The target is an AB hydrolase-1 domain-containing protein from Marinilactibacillus, and the binder is a 64-residue minibinder.

Target sequence: MNEFIYSKYAEISVDKSGTGEEAVLFIHAGIADRRMWLNETKSLAHQYFIINIDLPGFGKSKILGNEIDYTSIMQSVIEFYQLQKVTIVAASFGAKIAIDFYLIFSEYVTRMVLISPAVSGWEDSAEITEYEYMEENLNGLPELVELNYNF
Starting binder, the first reference: MIRVRLFDKDGNLERDVTAEKILYFEFDEDEGILRVYYYKGGKEKTIDIPRADDDATLIIDFEP

A model of the two together, with the target as the first chain:
């Protein structure tokens, strides 16, 4: 189910699914969108409450201001769903966002799953330059999701 | 106690450590390494994730 969450920085499109008490927030790689998590979110929705976002300027999400505060945006998403705790699954630039969020709001985070986290940062926000990288990451994700499912 | 696991691109478990605290994260642009600094047994320790292994997965469980 698609929802929109508004902040002063962005209109964030969220695909929510599942009804579990434990929540999983998915953050896509810098040149992808939330569709990179299709298989993982289907698999985990049987057990978890799934929050799968499009980052500002990606997919169905829009940038609304002159700057983007990713930590503030993540906090807004978590608070919109009234979550106390979340597992974050994030790739590439999304992993940097997750780390930065944890360092400020550690009380919200029970677990982080960081895929390909050793990247230099937001240069991937430059639109469309990492399609080849995304395909490689998607090929590895099904095995990783199986590992995470067996917590 | 915090559990930190590092998996390589093939899904092999390369590191499995217990940390008392995660101290900070550092990305060394010159070496292309993400370093995770953690505290255990009165010492600061690291897990290094090279960019060359960019299919690696790091799992940190804060409330196991």
């Amino acid at each position: 189910m698609n929802e929109f969450i508004y902040s002063k920085y962005a209109e964030i499109s969220v695909d929510k699914s599942g009804t579990g008490e434990e929540a999983v927030l998915f953050i896509h790689a810098g040149i992808a969108d939330r569709r990179m998590w299709l298989n993982e979110t289907k698999s985990l929705a049987h057990q978890y409450f799934i929050i799968n976002i499009d980052l500002p300027g990606f997919g169905k999400s829009k940038i609304l201001g002159n700057e983007i505060d990713y930590t503030s945006i993540m906090q807004s998403v978590i608070e919109f769903y009234q979550l106390q705790k979340v597992t974050i699954v994030a790739a590439s630039f999304g992993a940097k966002i997750a780390i930065d969020f944890y360092l400020i709001f550690s009380e919200y985070v029970t677990r982080m799953v960081l895929i390909s986290p050793a990247v230099s940062g937001w240069e991937d926000s430059a639109e469309i330059t990492e399609y080849e990288y995304m395909e490689e990451n998607l090929n590895g994700l099904p095995e990783l999701v199986e590992l995470n499912y067996n917590f | 106690m915090i559990r930190v696991r590092l998996f390589d691109k093939d899904g092999n478990l390369e590191r499995d450590v217990t940390a008392e605290k995660i101290l900070y994260f550092e990305f060394d642009e010159d070496e292309g390494i993400l370093r995770v600094y953690y505290y255990k047994g009165g010492k600061e320790k690291t897990i290094d994730i090279p960019r060359a292994d960019d299919d690696a997965t790091l799992i940190i469980d804060f409330e196991p």

No binding was measured here: the structures and the effects of the mutations alike were computed with a structure prediction model.

The first step made two mutations in the binder, F27Q on strand 2 and T57F on strand 5. Of the two, the reference and the double mutant, the predicted better binder was the reference. F27 had lain against A118, V119 and S120 of the target; Q27 gave up that contact for a hydrogen bond from its side chain to the backbone of P117. F57 did gain packing on the target's I115, where T57 had made only slight contact. A plausible reason for the loss is that a polar side chain is a poor substitute for an aromatic one on this largely nonpolar patch, though the two changes were not separated. The starting design remained the reference.

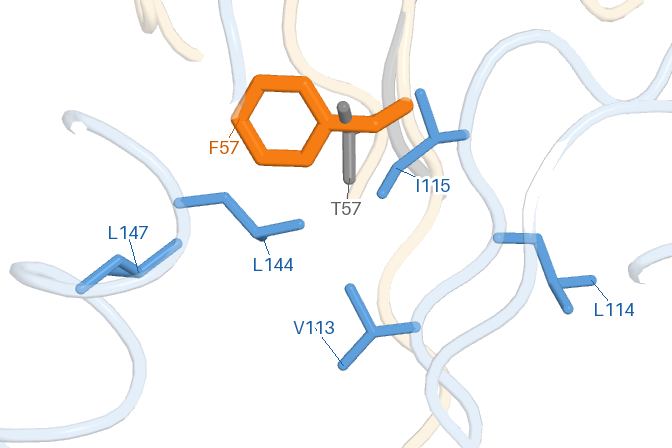
Close-up of T57F, with the old side chain in gray, the new one in orange and the target's V113, L114, I115, L144 and L147 in blue. Dashes in these pictures mark polar contacts in a single prediction; the text counts only contacts that most of the models share.

Step two paired R51T, in the loop after strand 4, with L58V on strand 5. The predicted effect on affinity was beneficial. V58 kept what L58 had, a backbone-to-backbone hydrogen bond with the target's L114 and packing on the same residue, while residue 51 touched the target only lightly before and after. The clearest difference was at a residue that had not been mutated: the binder's F27 now also reached K96, I99 and P117. That broader aromatic contact may account for the gain, but the contacts don't say which mutation brought it about. Both were carried forward into the new reference.

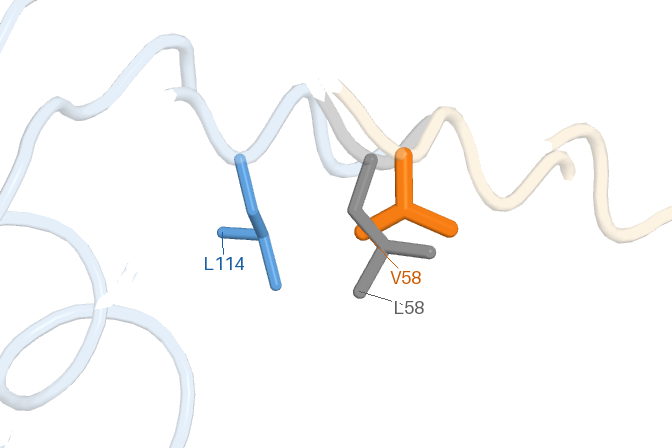
Close-up of L58V beside the target's L114.

Next came F27V, D54A and F62W together. Judged against the reference, the triple mutant's predicted hold on the target was looser. On strand 2, F27 had covered K96, I99, P117, A118 and V119 of the target; V27 met only V119 and S120. D54, in the loop before strand 5, had no steady contact either way. Near the C-terminus, W62 kept all the packing of F62 and its backbone bond with the target's T110, and added a hydrogen bond to Y102. The likeliest weak point is V27, whose small side chain cannot cover what a phenylalanine does. The reference was unchanged.

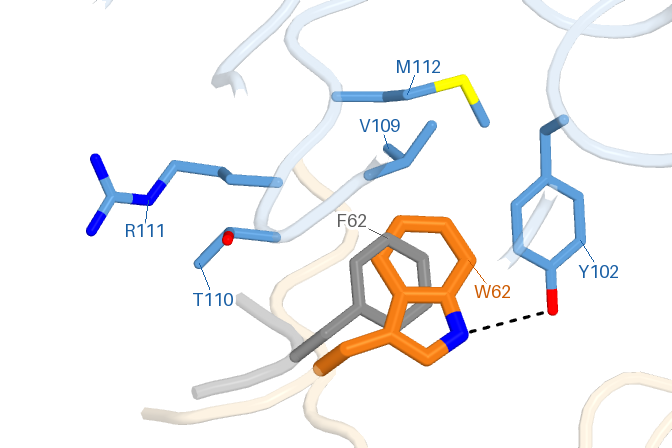
Close-up of F62W with the target's Y102, V109, T110, R111 and M112.

The fourth step introduced D54F, V58I and D61W. With these in place, the predicted affinity for the target was much lower. The binder moved to a different pose. D61, on strand 5, had formed a salt bridge with the target's R111; W61 packed on R111 instead, along with N148, Y149 and F151. F54 found many new neighbors, among them W122, E130 and Y133, and I58 kept its bond and packing at L114. So the model showed more contact in places, yet a far weaker binder. Losing the negative charge opposite R111 may have contributed, but three mutations and a moved pose leave the cause open. The reference stood.

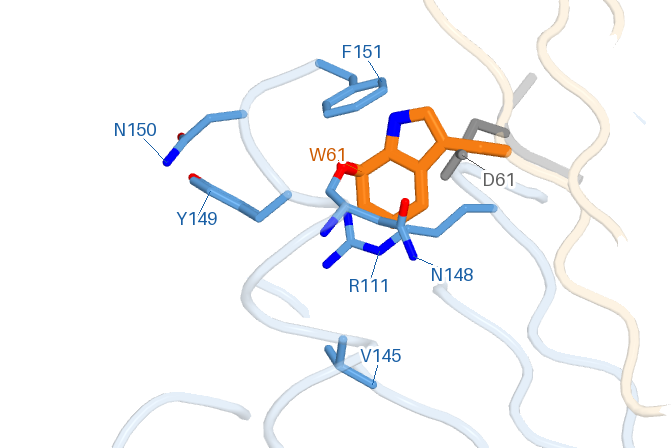
Close-up of D61W, the old binder laid onto the new pose, with the target's R111, V145, N148, Y149, N150 and F151.

In step five the mutations were D54P, A56P and V58L, all in or beside the loop leading into strand 5. Their combined effect on predicted binding was negative. The listed contacts hardly moved: P54 still had no steady contact, residue 56 kept its backbone bond with the target's S116, and L58 kept both its bond and its packing at L114. The contacts therefore don't explain the drop. One possibility is that two prolines, which restrict the backbone, suit this loop poorly. The reference stayed as it was.

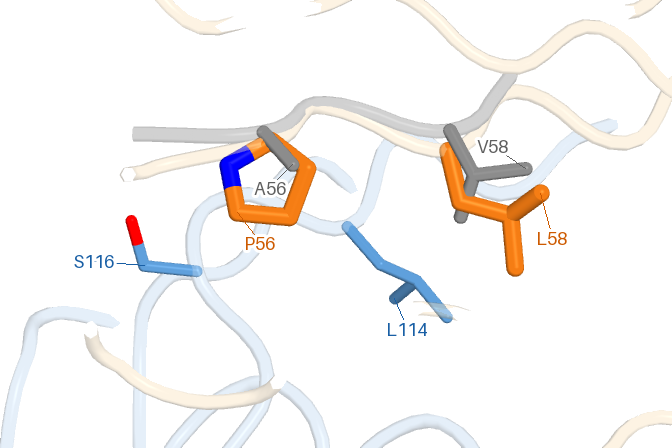
Close-up of A56P and V58L with the target's L114 and S116.

Step six combined G11N, F27Y and A56H. Of the reference and this variant, the reference was again the predicted better binder. N11, like G11, sat in a loop without steady target contact, and H56 retained the backbone bond with S116. At position 27, however, tyrosine packed only on V119, where phenylalanine had covered five target residues. The pose shifted as well, and the binder's V58 lost its packing on L114. Tyrosine is aromatic too, so its added polar hydroxyl may be what this patch tolerates badly, although the other two mutations can't be excluded. None of the three was kept.

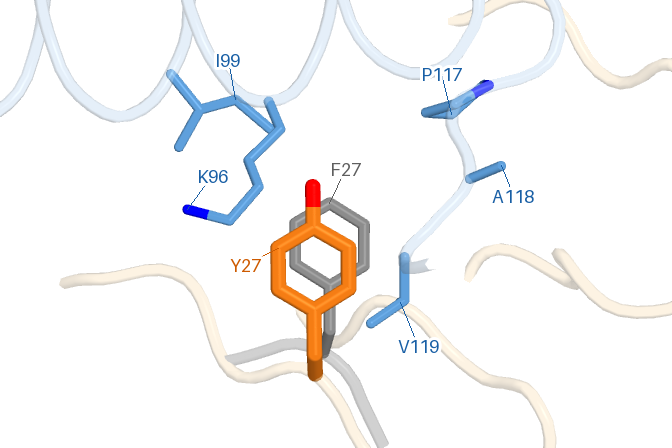
Close-up of F27Y with the target's K96, I99, P117, A118 and V119.

The seventh step was I49Q on strand 4 with T51S in the loop that follows. The predicted effect on affinity was strongly detrimental. Neither residue had done much at the interface: both grazed the target's P117, and afterwards Q49 brushed P117 and A118 while S51 touched nothing steadily. Yet the pose shifted, the binder's F27 and E29 both lost V119, and its R5 came near the target's R111, placing two positive charges close together. Such small contacts at the mutated positions don't account for so large a drop. The reference was retained.

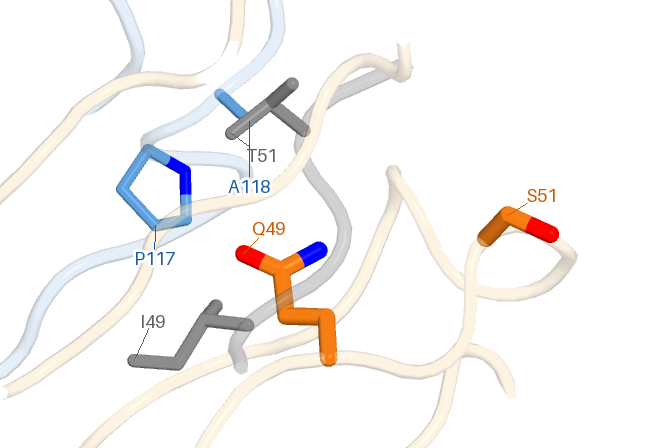
Close-up of I49Q and T51S, the old binder laid onto the new pose, with the target's P117 and A118.

Step eight changed D54N, T57I and E63Y. Judged against the reference, the variant's predicted hold on the target was neither firmer nor looser. There was plenty of rearrangement underneath. The backbone of N54 bonded to the target's S116 and Y133, and I57 packed on I115 and L144. Y63 gave up the salt bridge E63 had made with K85, but found Y149, N150 and F151 instead. Against that, V58 lost its packing on L114 and F62 lost R111. Gains and losses may simply have offset one another. The reference did not change.

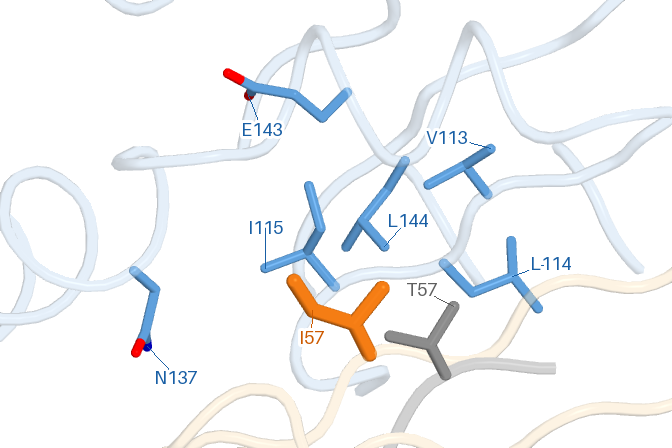
Close-up of T57I with the target's V113, L114, I115, N137, E143 and L144.

The ninth step brought I49V, V58L and I59V, three exchanges between nonpolar side chains. After them, the predicted affinity for the target was about the same. V49 packed on P117, L58 kept its backbone bond and packing at L114, and V59 held on to R111 and V113 while adding L144. That fits the similar character of the old and new residues. It also bears on step five: V58L was part of a neutral set here, which makes it a less likely cause of the earlier loss than the prolines. With no predicted gain, the reference remained.

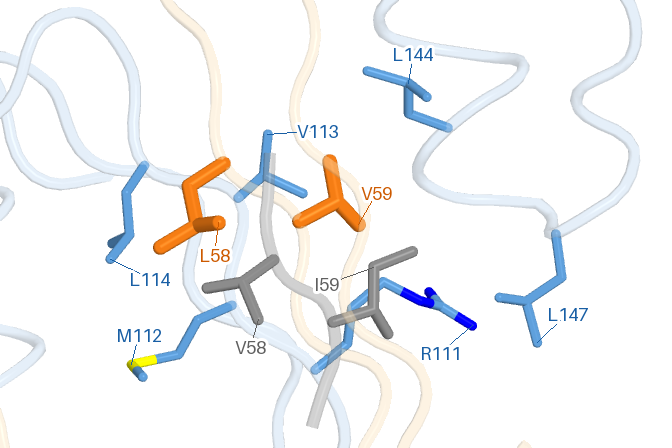
Close-up of I59V and V58L with the target's R111, M112, V113, L114, L144 and L147.

Step ten put I22F and F25Y into strand 2. Their effect on predicted binding was strongly negative. F22 packed on the target's Y102, which I22 had only brushed. F25 had rested on I99, Y102 and L103; Y25 kept I99 and L103, lost Y102, and formed a hydrogen bond to D100. The pose shifted, and the neighboring F27 lost K96, I99 and P117. The new hydrogen bond evidently did not compensate in the model, perhaps because so much aromatic packing went with the shift. Which mutation set it off is unresolved, and the reference was kept.

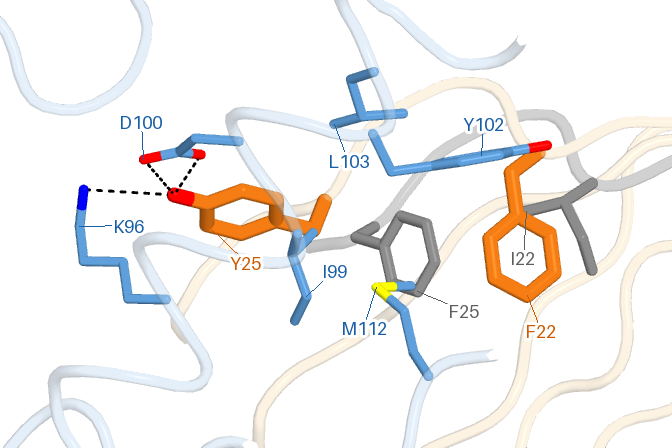
Close-up of F25Y and I22F with the target's K96, I99, D100, Y102, L103 and M112.

The eleventh step mutated two adjacent residues near the C-terminus, F62W and E63D. Of the reference and the double mutant, neither was the predicted better binder. As in step three, W62 reproduced the packing of F62 on Y102, V109, T110, R111 and M112, kept the backbone bond with T110, and added a hydrogen bond to Y102. D63 no longer formed the salt bridge with K85, plausibly because its side chain is shorter. Position 62 thus seems to accept either of these large aromatics, and F62W looks an unlikely culprit for the loss in step three. The reference carried on unchanged.

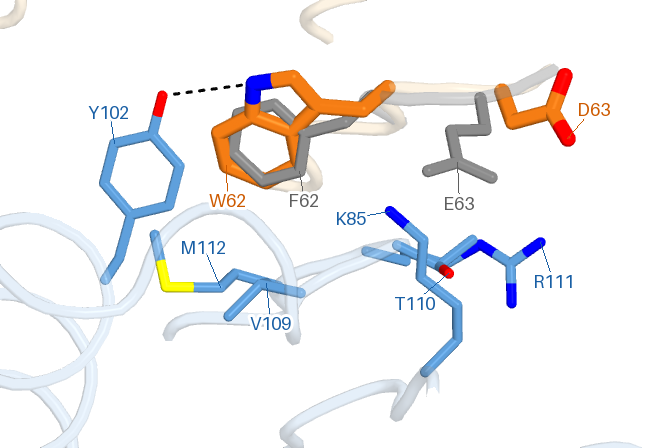
Close-up of F62W and E63D with the target's K85, Y102, V109, T110, R111 and M112.

Step twelve joined I59R, on strand 5, to F62I. The predicted effect on affinity was severely detrimental. I59 had packed on R111 and V113 of the target; R59 placed a second positive charge near R111, while its side chain bonded to the backbone of N148 and N150 and packed on F151. I62 kept the backbone bond with T110 but packed only on Y102 and T110. Like charges repel, and isoleucine offers less surface than phenylalanine, so both mutations may have hurt. Neither was adopted.

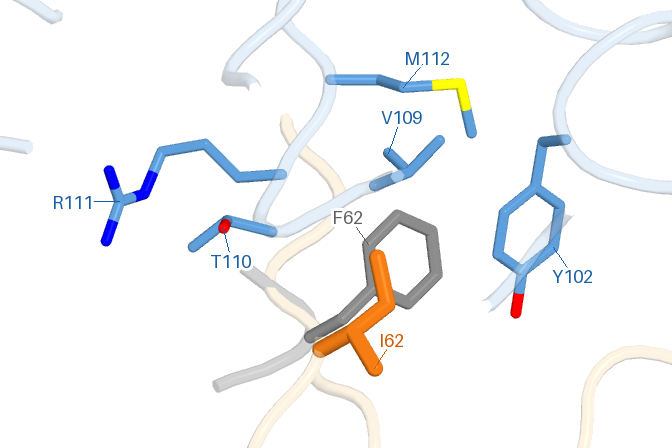
Close-up of F62I with the target's Y102, V109, T110, R111 and M112.

Next, F27L, D55S and E63V were made together. The triple mutant's predicted hold on the target was much looser than the reference's. L27 still packed on K96, I99 and P117 but lost A118 and V119. S55 packed on Y133, and V63 had no steady contact in place of the salt bridge with K85. The pose shifted too, costing the binder's L34 its contact with I99 and V58 its packing on L114. Leucine is nonpolar but not aromatic, which may be part of the trouble, though the share of each mutation is unknown. The reference was not replaced.

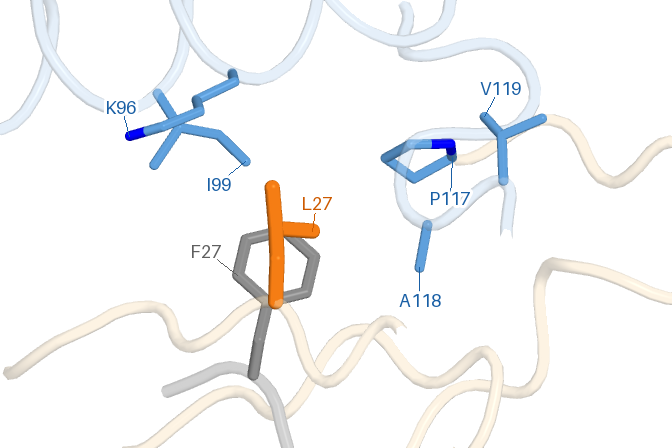
Close-up of F27L with the target's K96, I99, P117, A118 and V119.

The fourteenth step placed tyrosine at two positions, F27Y and F62Y. After this pair, the predicted affinity for the target was far lower. As in step six, Y27 packed only on V119. Y62 made just light contact with Y102, S106, V109 and T110, without the backbone bond to T110. The pose shifted, and F25 lost Y102. Two added hydroxyls on side chains that sit against mostly nonpolar surface are a reasonable explanation. Both phenylalanines stayed in the reference.

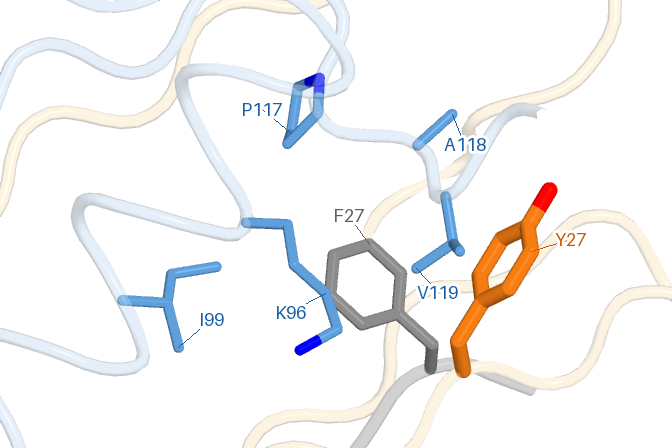
Close-up of F27Y with the target's K96, I99, P117, A118 and V119.

Step fifteen comprised F27W, D55N and A56V. Its effect on predicted binding was positive. W27 covered the same five target residues as F27: K96, I99, P117, A118 and V119. N55 formed a hydrogen bond to S116, which D55 had only brushed, and V56 kept the backbone bond to that same serine. V58 lost its packing on L114. The larger aromatic surface at 27 and the new bond at 55 are both plausible sources of the gain, but they were not tested apart. All three mutations entered the new reference.

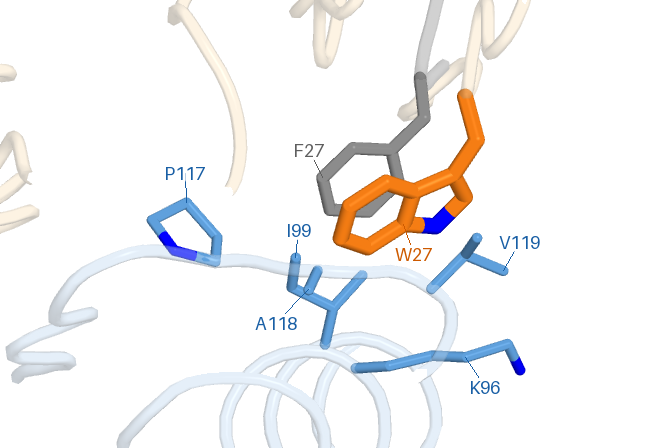
Close-up of F27W with the target's K96, I99, P117, A118 and V119.

Step sixteen made two conservative changes, I33V on strand 3 and D53E in the loop before strand 5. Of the reference and this variant, neither was predicted to bind better. Neither position had steady target contact before or after; the only new contact was the binder's I59 packing on E143. Little change is unsurprising when side chains of like character are exchanged away from the contact surface. The reference was left alone.

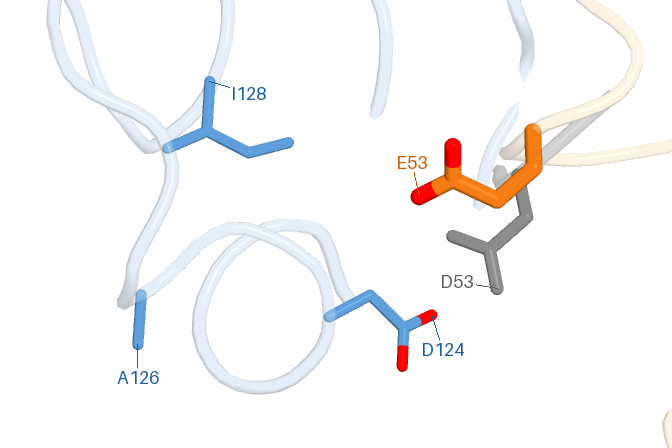
Close-up of D53E with the target's D124, A126 and I128.

The seventeenth step was F7A on strand 1 with F62M. The predicted effect on affinity was detrimental. A7 packed on the target's F151, where F7 had made no steady contact. M62 kept the backbone bond with T110 and most of the packing but lost R111. The pose shifted, L34 lost I99, and A52 lost its backbone bond with P117. Methionine is nonpolar but lacks an aromatic ring, which may matter at 62; F7A could equally be responsible. The reference was held.

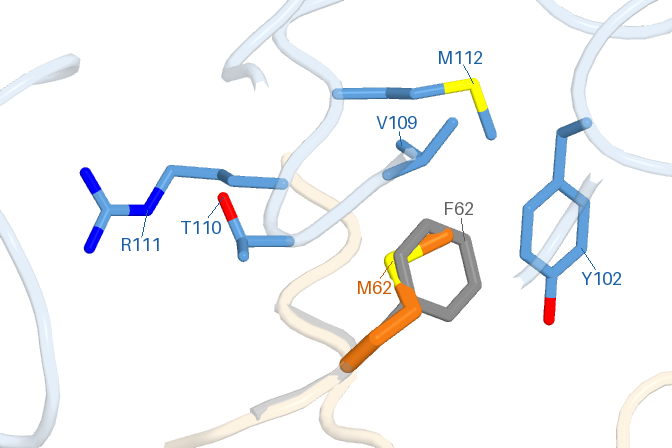
Close-up of F62M with the target's Y102, V109, T110, R111 and M112.

Step eighteen combined E29Q, D53N and F62Y. Judged against the reference, the variant's predicted hold on the target was looser. Q29 packed on V119 just as E29 had, and N53 only grazed D124. Y62 again fell back to light contact, this time with V109 and T110, and lost the backbone bond to T110. The pose shifted and L34 lost I99. Tyrosine's polar hydroxyl is again the likeliest problem, though not an isolated one. The mutations were not carried forward.

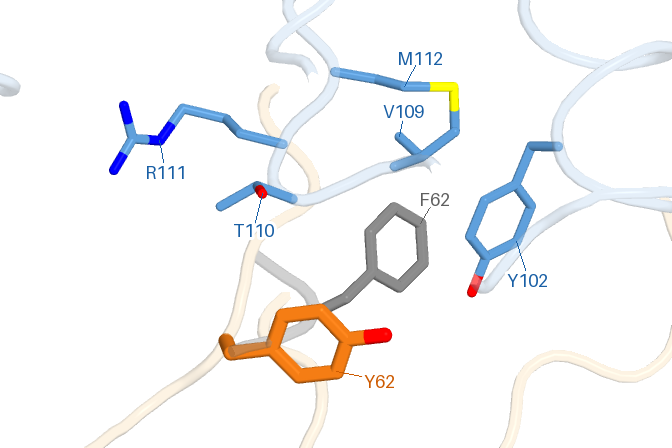
Close-up of F62Y with the target's Y102, V109, T110, R111 and M112.

The predicted best binder of the run was therefore the reference from step fifteen, which differs from the start by F27W, R51T, D55N, A56V and L58V.

Final binder sequence: MIRVRLFDKDGNLERDVTAEKILYFEWDEDEGILRVYYYKGGKEKTIDIPTADDNVTVIIDFEP

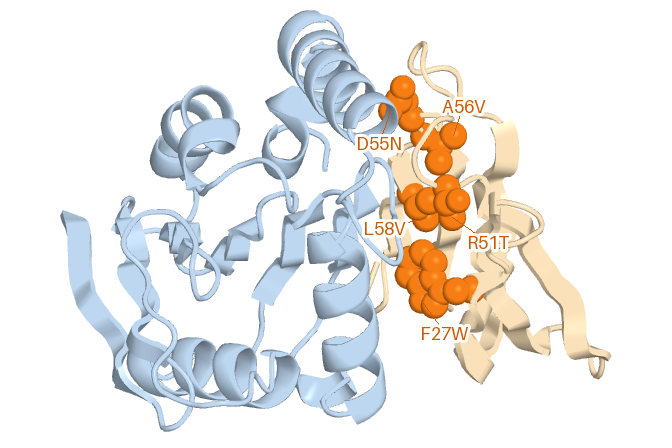
The whole final complex, with the target in pale blue, the binder in pale orange and the side chains that differ from the start as orange spheres.

Taken together, the predictions favor a binder that sets large, nonpolar aromatics against this target. Position 27 faces K96, I99 and P117 to V119: tryptophan was in the best design, phenylalanine served well, and every set containing glutamine, valine, leucine or tyrosine there scored worse. Position 62, against Y102 and V109 to M112, accepted phenylalanine or tryptophan, while sets with tyrosine, isoleucine or methionine lost ground. Phenylalanine at 25, over I99, Y102 and L103, also looks worth keeping, though its one replacement, tyrosine, was tested only alongside I22F.

Strand 5 and the residue after it line up with the target's strand through backbone bonds from 58, 60 and 62 to L114, M112 and T110. Position 58 suits a nonpolar side chain, with valine in the best design and leucine tolerated in one set. Position 59 accepted isoleucine or valine, but arginine beside R111 belonged to a much weaker pair. An aspartate at 61 answers R111 with the opposite charge. The salt bridge from E63 to K85 appears dispensable, since two sets without it held even.

In the loop before strand 5, the predictions favor keeping the backbone bond from 56 to S116, with asparagine at 55 a promising addition. Prolines at 54 and 56 are best avoided, with the caution that they were tried only together. The broader warning is that new contacts alone did not predict a better binder: several variants gained them and still fared worse, often when the pose shifted.